Editing a nanobody against an acyl-CoA thioesterase

The surface this nanobody covers on its target, an acyl-CoA thioesterase from Bacteroidota, is a patch of strands and adjoining loops, with nonpolar side chains lying near several arginines.

Target sequence: MKSEVYEKTIQVKAEHLDALQHVNNVVFLQWVQDIAGEHWLSKSNDAFNQKFYWVVLDHHIEYKGQAFLSDSIIVKTYVERNEGVRSLRVVEFFNNDKCIVKAKTNWCLIDKARQRPTRVPKEVDDMFFTDL

Starting nanobody: QVQLQESGGGLVQPGGSLRLSCAASGLTTTAYWMSWYRQAPGKERELVATTYPGIAGGQYADSVKGRFTISRDNAKNTVSLQMNSLKPEDTAVYYCNLILVVGSETEDYWGQGTQVTVSS

A model of the two together, with the target as the first chain:
Amino acid sequence: MKSEVYEKTIQVKAEHLDALQHVNNVVFLQWVQDIAGEHWLSKSNDAFNQKFYWVVLDHHIEYKGQAFLSDSIIVKTYVERNEGVRSLRVVEFFNNDKCIVKAKTNWCLIDKARQRPTRVPKEVDDMFFTDL
Amino acid sequence: QVQLQESGGGLVQPGGSLRLSCAASGLTTTAYWMSWYRQAPGKERELVATTYPGIAGGQYADSVKGRFTISRDNAKNTVSLQMNSLKPEDTAVYYCNLILVVGSETEDYWGQGTQVTVSS
Repeated sequence: MKSEVYEKTIQVKAEHLDALQHVNNVVFLQWVQDIAGEHWLSKSNDAFNQKFYWVVLDHHIEYKGQAFLSDSIIVKTYVERNEGVRSLRVVEFFNNDKCIVKAKTNWCLIDKARQRPTRVPKEVDDMFFTDL
Repeated sequence: QVQLQESGGGLVQPGGSLRLSCAASGLTTTAYWMSWYRQAPGKERELVATTYPGIAGGQYADSVKGRFTISRDNAKNTVSLQMNSLKPEDTAVYYCNLILVVGSETEDYWGQGTQVTVSS
């Protein structure tokens, strides 16, 4: 099985910078959550989103390099695996073909009607994984 | 072992207010939901409100929206339910619930319940 990769490009703007003129580490975290939501919406449907939503359990983020004003950052994301109530998502940020930030996020699926964690159904696997 | 300790129930007149509190001890992770449920005589237990640290505010049953407020003190692992504009229909035993995510699964814990009675 192969993970589907979702990709976009982000232009670094002045609003993204900290006092040291690098992209703020908190901005990378915001981008992690944004692209995860975008990828989910690109694969899910209204019926699923009426029944379920996701919350974050934790993030692990490695800051390997910097980004500066006017840089073009390629962001790639995919689901690494689903297990029980958890979905492990990877987000990688590339500047000049170098990975500058790598994040792993444990997402938890919530049943809206019960407002509690629920097991990730096979239909979600079918959204994010393909046969090779 | 996780233990839940509830307080704040009692008798109140219609239109009155009560504040319930539930404290959790023995937690092994921060990945947990805290909720209030209630069970009226002859009825099934129903979710009243729930909260999770990563979500601002709470989630509420339609019958209590605008009247009840759930709040959470993460430093004390305590959830509270402020109940305003109480109605006789709110009469029930109120239960604190905690759902803990352990690995890929969940563990479910309940308090003993506290009686709320709304009567003239």

Numbering is sequential along each chain and follows no antibody scheme. All structures and changes in binding here are computed, not measured.

At the start, the binder's Trp33, in the CDR1 loop, rests on target Val55, Leu57, Cys108, Ile110 and Pro117, while CDR2 and CDR3 supply most other contacts. Each variant is made from the incumbent, the best design so far, and its edits carry forward only if it takes over.

1. The binder gets isoleucine in place of Tyr52 in CDR2 and threonine in place of Val101 in CDR3. The tyrosine lies against target Val55 and hydrogen-bonds to the Val56 backbone; the valine grazes target Val85, Arg86 and Pro117. If tested, this variant should come out behind the incumbent. Ile52 meets target Tyr53 instead, and Thr101 hydrogen-bonds to target Arg86, perhaps too little to repay the tyrosine's lost contacts.

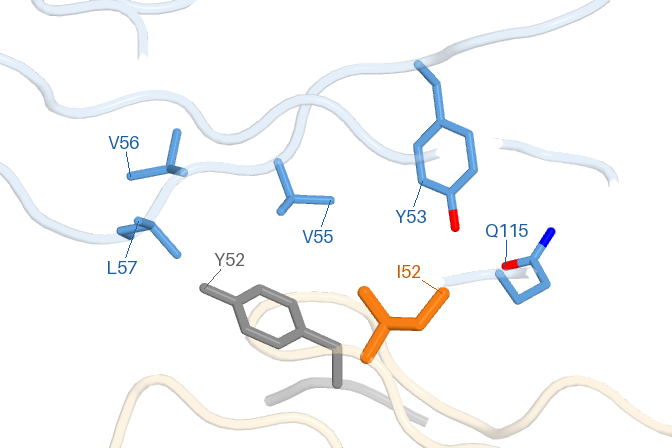
Isoleucine (orange) in place of binder Tyr52 (gray), with target residues including Tyr53, Val55 and Val56 in blue. These views use one predicted model apiece and draw its polar contacts as dashes; the discussion ignores those that don't recur across predictions.

2. Aspartate goes in place of Glu105, a CDR3 residue that forms a salt bridge with target Arg119. Relative to the incumbent, this makes a poorer predicted binder. Asp105 keeps the bridge, so charge alone seems insufficient: the shorter side chain may reach the arginine with less favorable geometry.

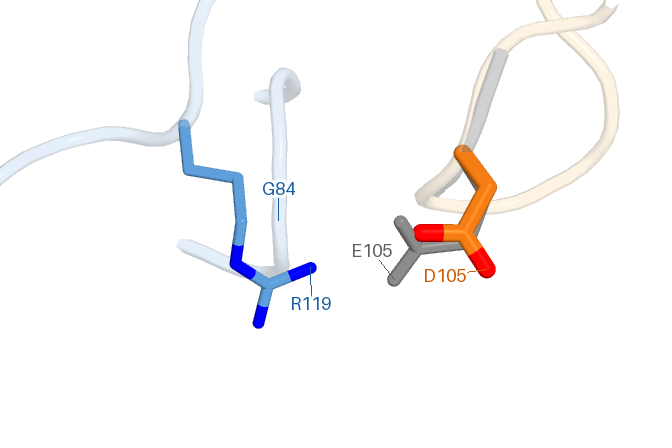
Aspartate in place of binder Glu105, with target Gly84 and Arg119.

3. The binder takes glutamate in place of Thr50, arginine in place of Tyr52 and lysine in place of Val101. Thr50, in CDR2, touches target Gln115, Tyr52 holds target Val55 and Val56, and Val101 makes only glancing contact. This variant probably binds far less strongly. No reliable bound arrangement emerges, so one can only suspect that the new charges are costly near a partly nonpolar surface.

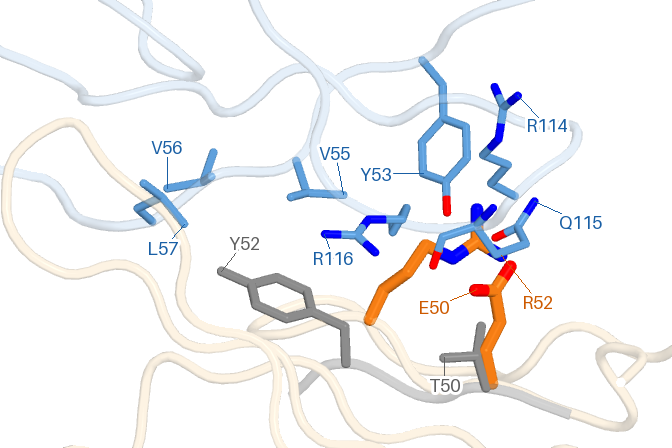
Arginine in place of binder Tyr52 and glutamate in place of Thr50, overlaid on the incumbent's pose, with target Val55, Val56 and Gln115.

4. This variant has arginine in place of Tyr52 and lysine in place of Glu105. The tyrosine engages target Val55 and Val56, and the glutamate pairs with target Arg119. Given these edits, binding is expected to fall short of the incumbent's. Arg52 hydrogen-bonds to target Tyr53 and binder Val101 settles on target Pro117, but Lys105 finds no lasting partner. Losing the tyrosine's contacts, the salt bridge or both could explain the drop.

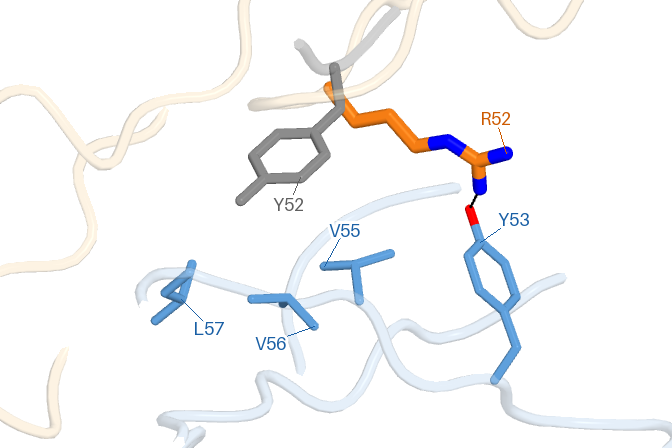
Arginine in place of binder Tyr52, with target Tyr53, Val55, Val56 and Leu57.

5. Valine goes in place of Thr29, a CDR1 residue with no stable target contact. Versus the incumbent, the variant is predicted to bind better, and Val29 carries forward. It makes no stable contact either, but binder Val101 now rests against target Leu57. Exchanging a hydroxyl for a methyl may act indirectly, by changing how the loops sit.

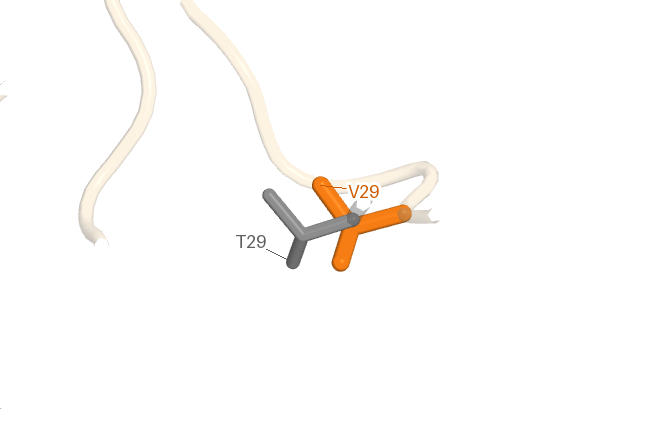
Valine in place of binder Thr29, with no target residue near enough to draw.

6. The binder receives asparagine in place of Tyr52, serine in place of Asn97 and asparagine in place of Gly103. Tyr52 contacts target Val55 and Val56; in CDR3, Asn97 has no regular target partner and the Gly103 backbone hydrogen-bonds to target Arg86. The prediction is a regression from the incumbent. Asn52 bonds to target Tyr53, Ser97 stays unengaged, Asn103 keeps the backbone bond, and binder Val101 shifts from target Leu57 to Pro117. The missing tyrosine is a plausible cause.

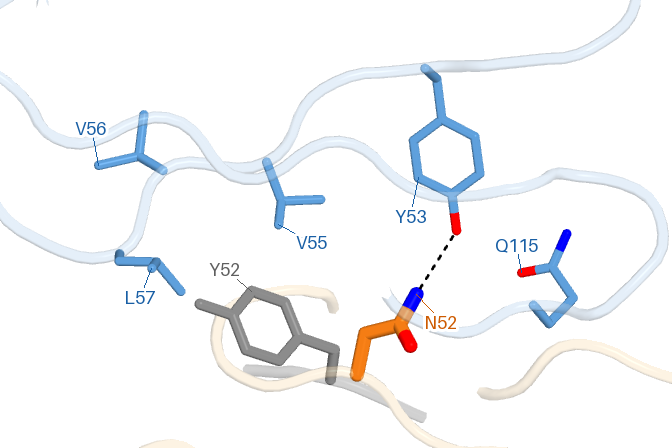
Asparagine in place of binder Tyr52, with target Tyr53, Val55 and Val56.

7. The binder's edits are asparagine in place of Tyr52, tyrosine in place of Gly103 and asparagine in place of Asp108. The first two sites contact target Val55, Val56 and Arg86, while Asp108, in CDR3, forms a salt bridge with target Arg116. If tested, the variant is expected to finish far behind the incumbent. Its placement on the target is uncertain. Removing a ring and a charge while adding bulk elsewhere may disturb too much at once.

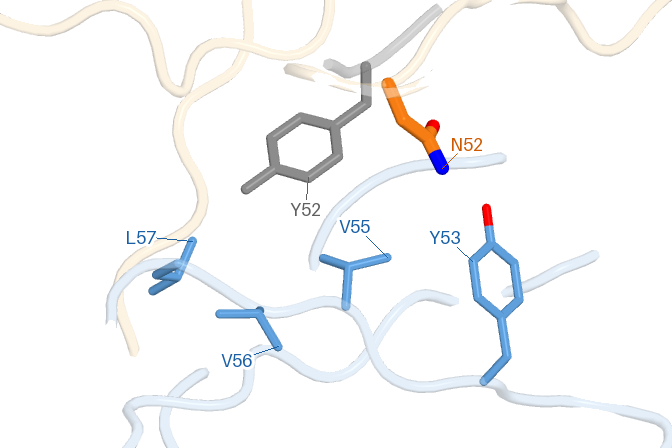
Asparagine in place of binder Tyr52, overlaid on the incumbent's pose, with target Tyr53, Val55 and Val56.

8. Serine goes in place of Pro53 in CDR2, and alanine in place of Leu100 in CDR3. Neither old residue touches the target consistently. Relative to the incumbent, the pair makes a better predicted binder, and both edits are kept. The contacts do not explain why: neither new residue engages, binder Trp33 loses its packing against target Leu57 and Cys108, and binder Ile55 eases off target Tyr53.

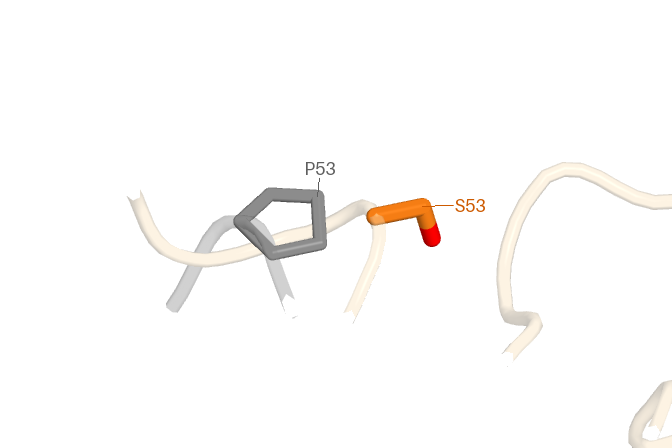
Serine in place of binder Pro53, with no target residue close enough to show.

9. The binder has alanine in place of Gly103, whose backbone bonds to target Arg86. This variant probably binds about as strongly as the incumbent, which stays. The bond persists, presumably because it uses the main chain and there is room for a methyl group.

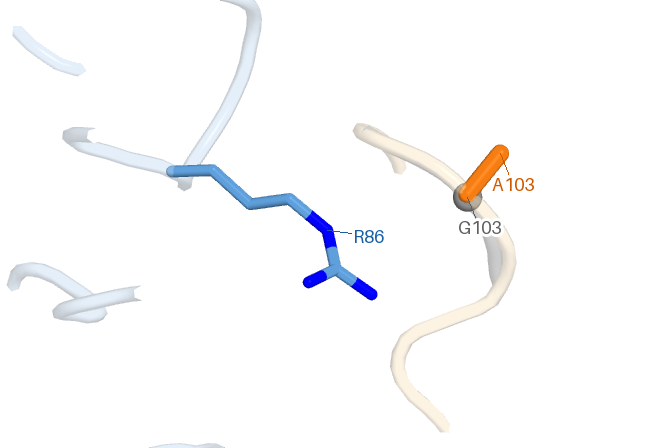
Alanine in place of binder Gly103, with target Arg86.

10. Threonine goes in place of both Ala31, a CDR1 residue that brushes target Leu57, and Gly103, the binder's link to target Arg86. Given these edits, the variant is expected to bind less well than the incumbent. Thr31 sits more fully against target Leu57 and Thr103 retains the backbone bond, so the contacts offer no clear cause. A branched side chain might strain either loop.

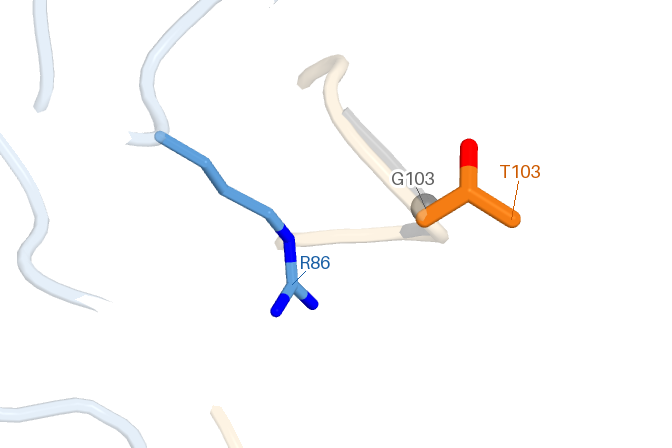
Threonine in place of binder Gly103, with target Arg86.

11. The binder carries valine in place of Thr50, which leans on target Gln115. Versus the incumbent, it is modelled to bind about equally well, and the edit is set aside. Val50 makes the same contact with a similar shape, suggesting that the threonine's hydroxyl contributes little.

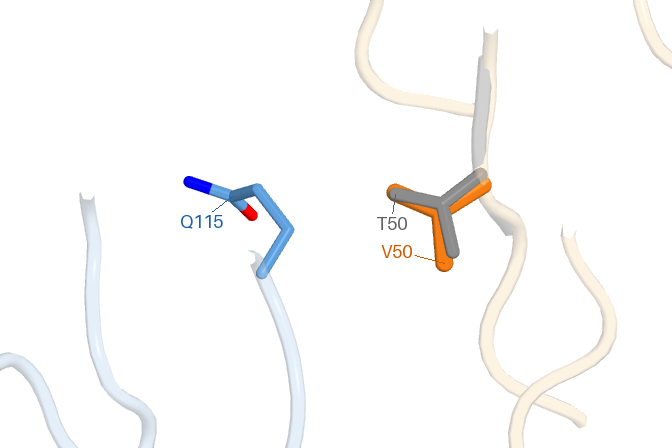
Valine in place of binder Thr50, with target Gln115.

12. The sole edit is asparagine in place of binder Gly103, the backbone partner of target Arg86. The computed result is essentially no change from the incumbent, so glycine stays. The bond survives, and this tolerance suggests that the decline in variant 6 involves its other edits.

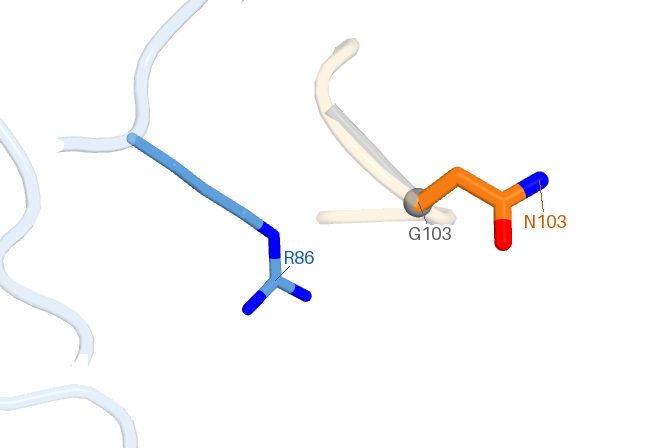
Asparagine in place of binder Gly103, with target Arg86.

13. Aspartate goes in place of Ser104, a CDR3 residue that touches target Glu83 and bonds backbone to backbone with target Val85. If tested, it should come out roughly level with the incumbent, which remains. Asp104 preserves those contacts and adds a salt bridge to target Arg86, but brings its negative charge close to target Glu83. Attraction and repulsion may cancel.

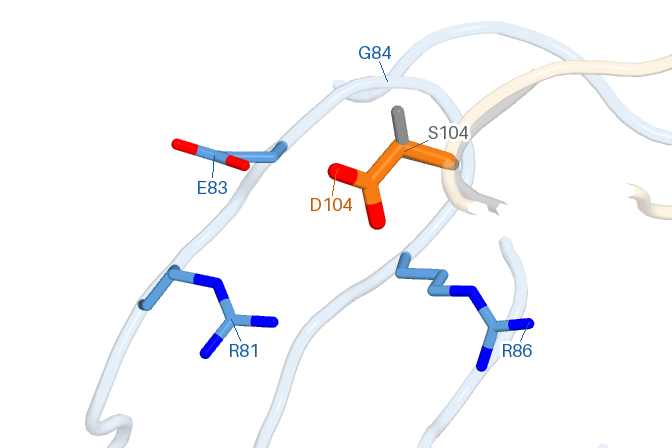
Aspartate in place of binder Ser104, with target Arg81, Glu83, Gly84 and Arg86.

14. The binder takes arginine in place of Thr50, which touches target Gln115, and isoleucine in place of Val101, which skims target Leu57, Val85, Arg86, Cys108 and Pro117. Relative to the incumbent, this makes a poorer predicted binder. Yet Arg50 adds hydrogen bonds to the backbone of target Arg114 and Gln115, Ile101 nestles against target Leu57, Val85 and Cys108, and binder Gln59 bonds to target Tyr53 and Gln115. These gains leave the outcome unexplained, though crowding or burial of the arginine's charge might outweigh them.

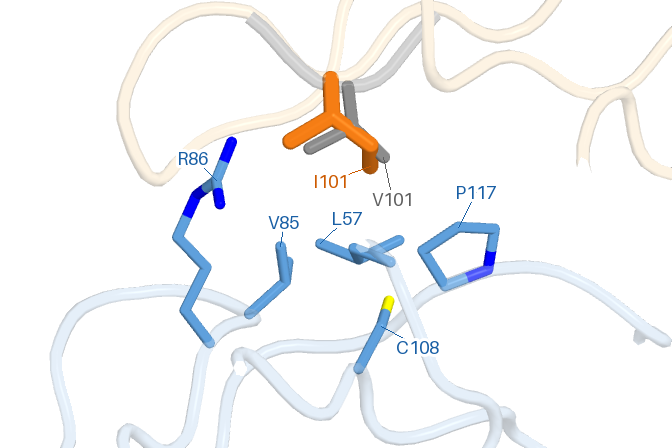
Isoleucine in place of binder Val101, with target Leu57, Val85 and Cys108.

15. This variant has glutamate in place of Val101, which lightly touches the target patch around Leu57 and Val85, and tryptophan in place of Gly103, which bonds to target Arg86. It probably binds much less strongly than the incumbent. The complex cannot be modelled with confidence; a charge beside nonpolar residues or a large ring in the loop could be responsible.

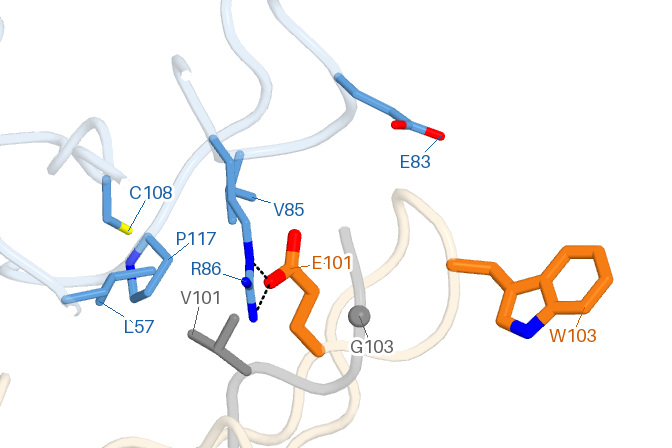
Glutamate in place of binder Val101 and tryptophan in place of Gly103, overlaid on the incumbent's pose, with target Leu57, Val85 and Arg86.

16. The binder gets glutamate in place of Thr50, beside target Gln115, and phenylalanine in place of Ile99, a CDR3 residue lying against target Arg116 and Pro117. Given these edits, binding is expected to fall far short of the incumbent's. There is no dependable pose to inspect. Glu50 also appears in variant 3, which casts suspicion on it, but the phenylalanine may simply be too large.

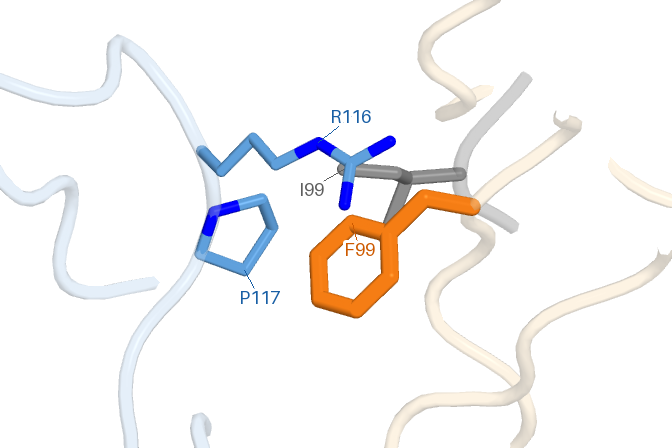
Phenylalanine in place of binder Ile99, overlaid on the incumbent's pose, with target Arg116 and Pro117.

17. The edits are glutamate in place of Ile55 and phenylalanine in place of Gln59 in CDR2, with isoleucine in place of Val102 in CDR3. Ile55 grazes target Val55, Gln59 rests on target Gln115, and Val102 has no persistent target contact. Versus the incumbent, this variant is predicted to bind better, and it takes over. Each new residue repeats its predecessor's contact pattern. The flat ring of Phe59 may cover target Gln115 more effectively, but no single edit can be credited.

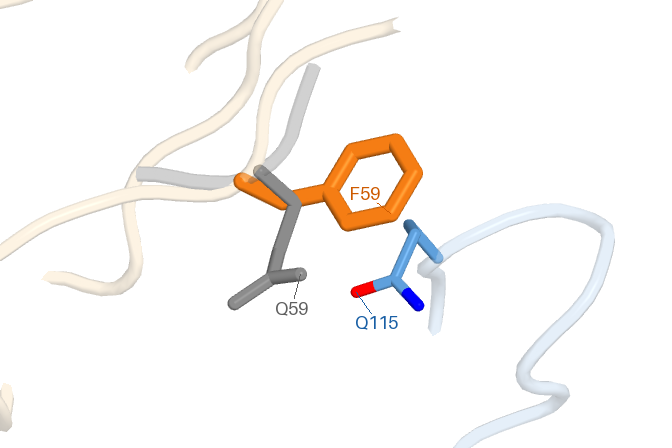
Phenylalanine in place of binder Gln59, with target Gln115.

Variant 17 is the best design overall, with far better predicted binding than the start. It carries Val29, Ser53, Glu55, Phe59, Ala100 and Ile102.

Final nanobody: QVQLQESGGGLVQPGGSLRLSCAASGLTVTAYWMSWYRQAPGKERELVATTYSGEAGGFYADSVKGRFTISRDNAKNTVSLQMNSLKPEDTAVYYCNLIAVIGSETEDYWGQGTQVTVSS

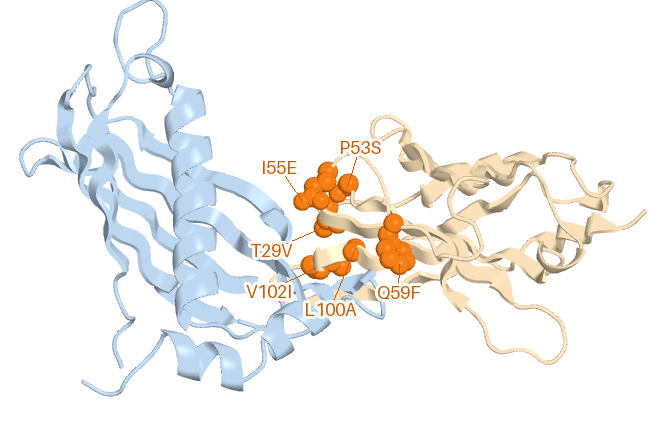
The whole final complex, with the target pale blue, the binder pale orange and side chains that differ from the start as orange spheres.

Against this target, the predictions favor aromatic side chains over the nonpolar strands: binder Trp33 on target Val55, Ile110 and Pro117, and binder Tyr52 on target Val55, with a hydrogen bond to the Val56 backbone. Binder Leu47 and Phe59 cover target Gln115, while binder Ile99 and Thr106 lie against target Pro117. Acidic side chains meet the arginines, with binder Asp108 at target Arg116 and binder Glu105, preferred over aspartate, at target Arg119.

Binder positions 103 and 104 hold target Arg86 and Val85 through backbone bonds. Glycine, alanine or asparagine suits 103, serine or aspartate suits 104, and a small, uncharged threonine or valine suits binder position 50. The predictions discourage replacing binder Tyr52, removing those acids, adding charge at 50 or 101, and placing large rings at 99 or 103, although these warnings all rest on combined edits. They also favor exploring loop residues with little direct target contact, where most of the retained edits lie.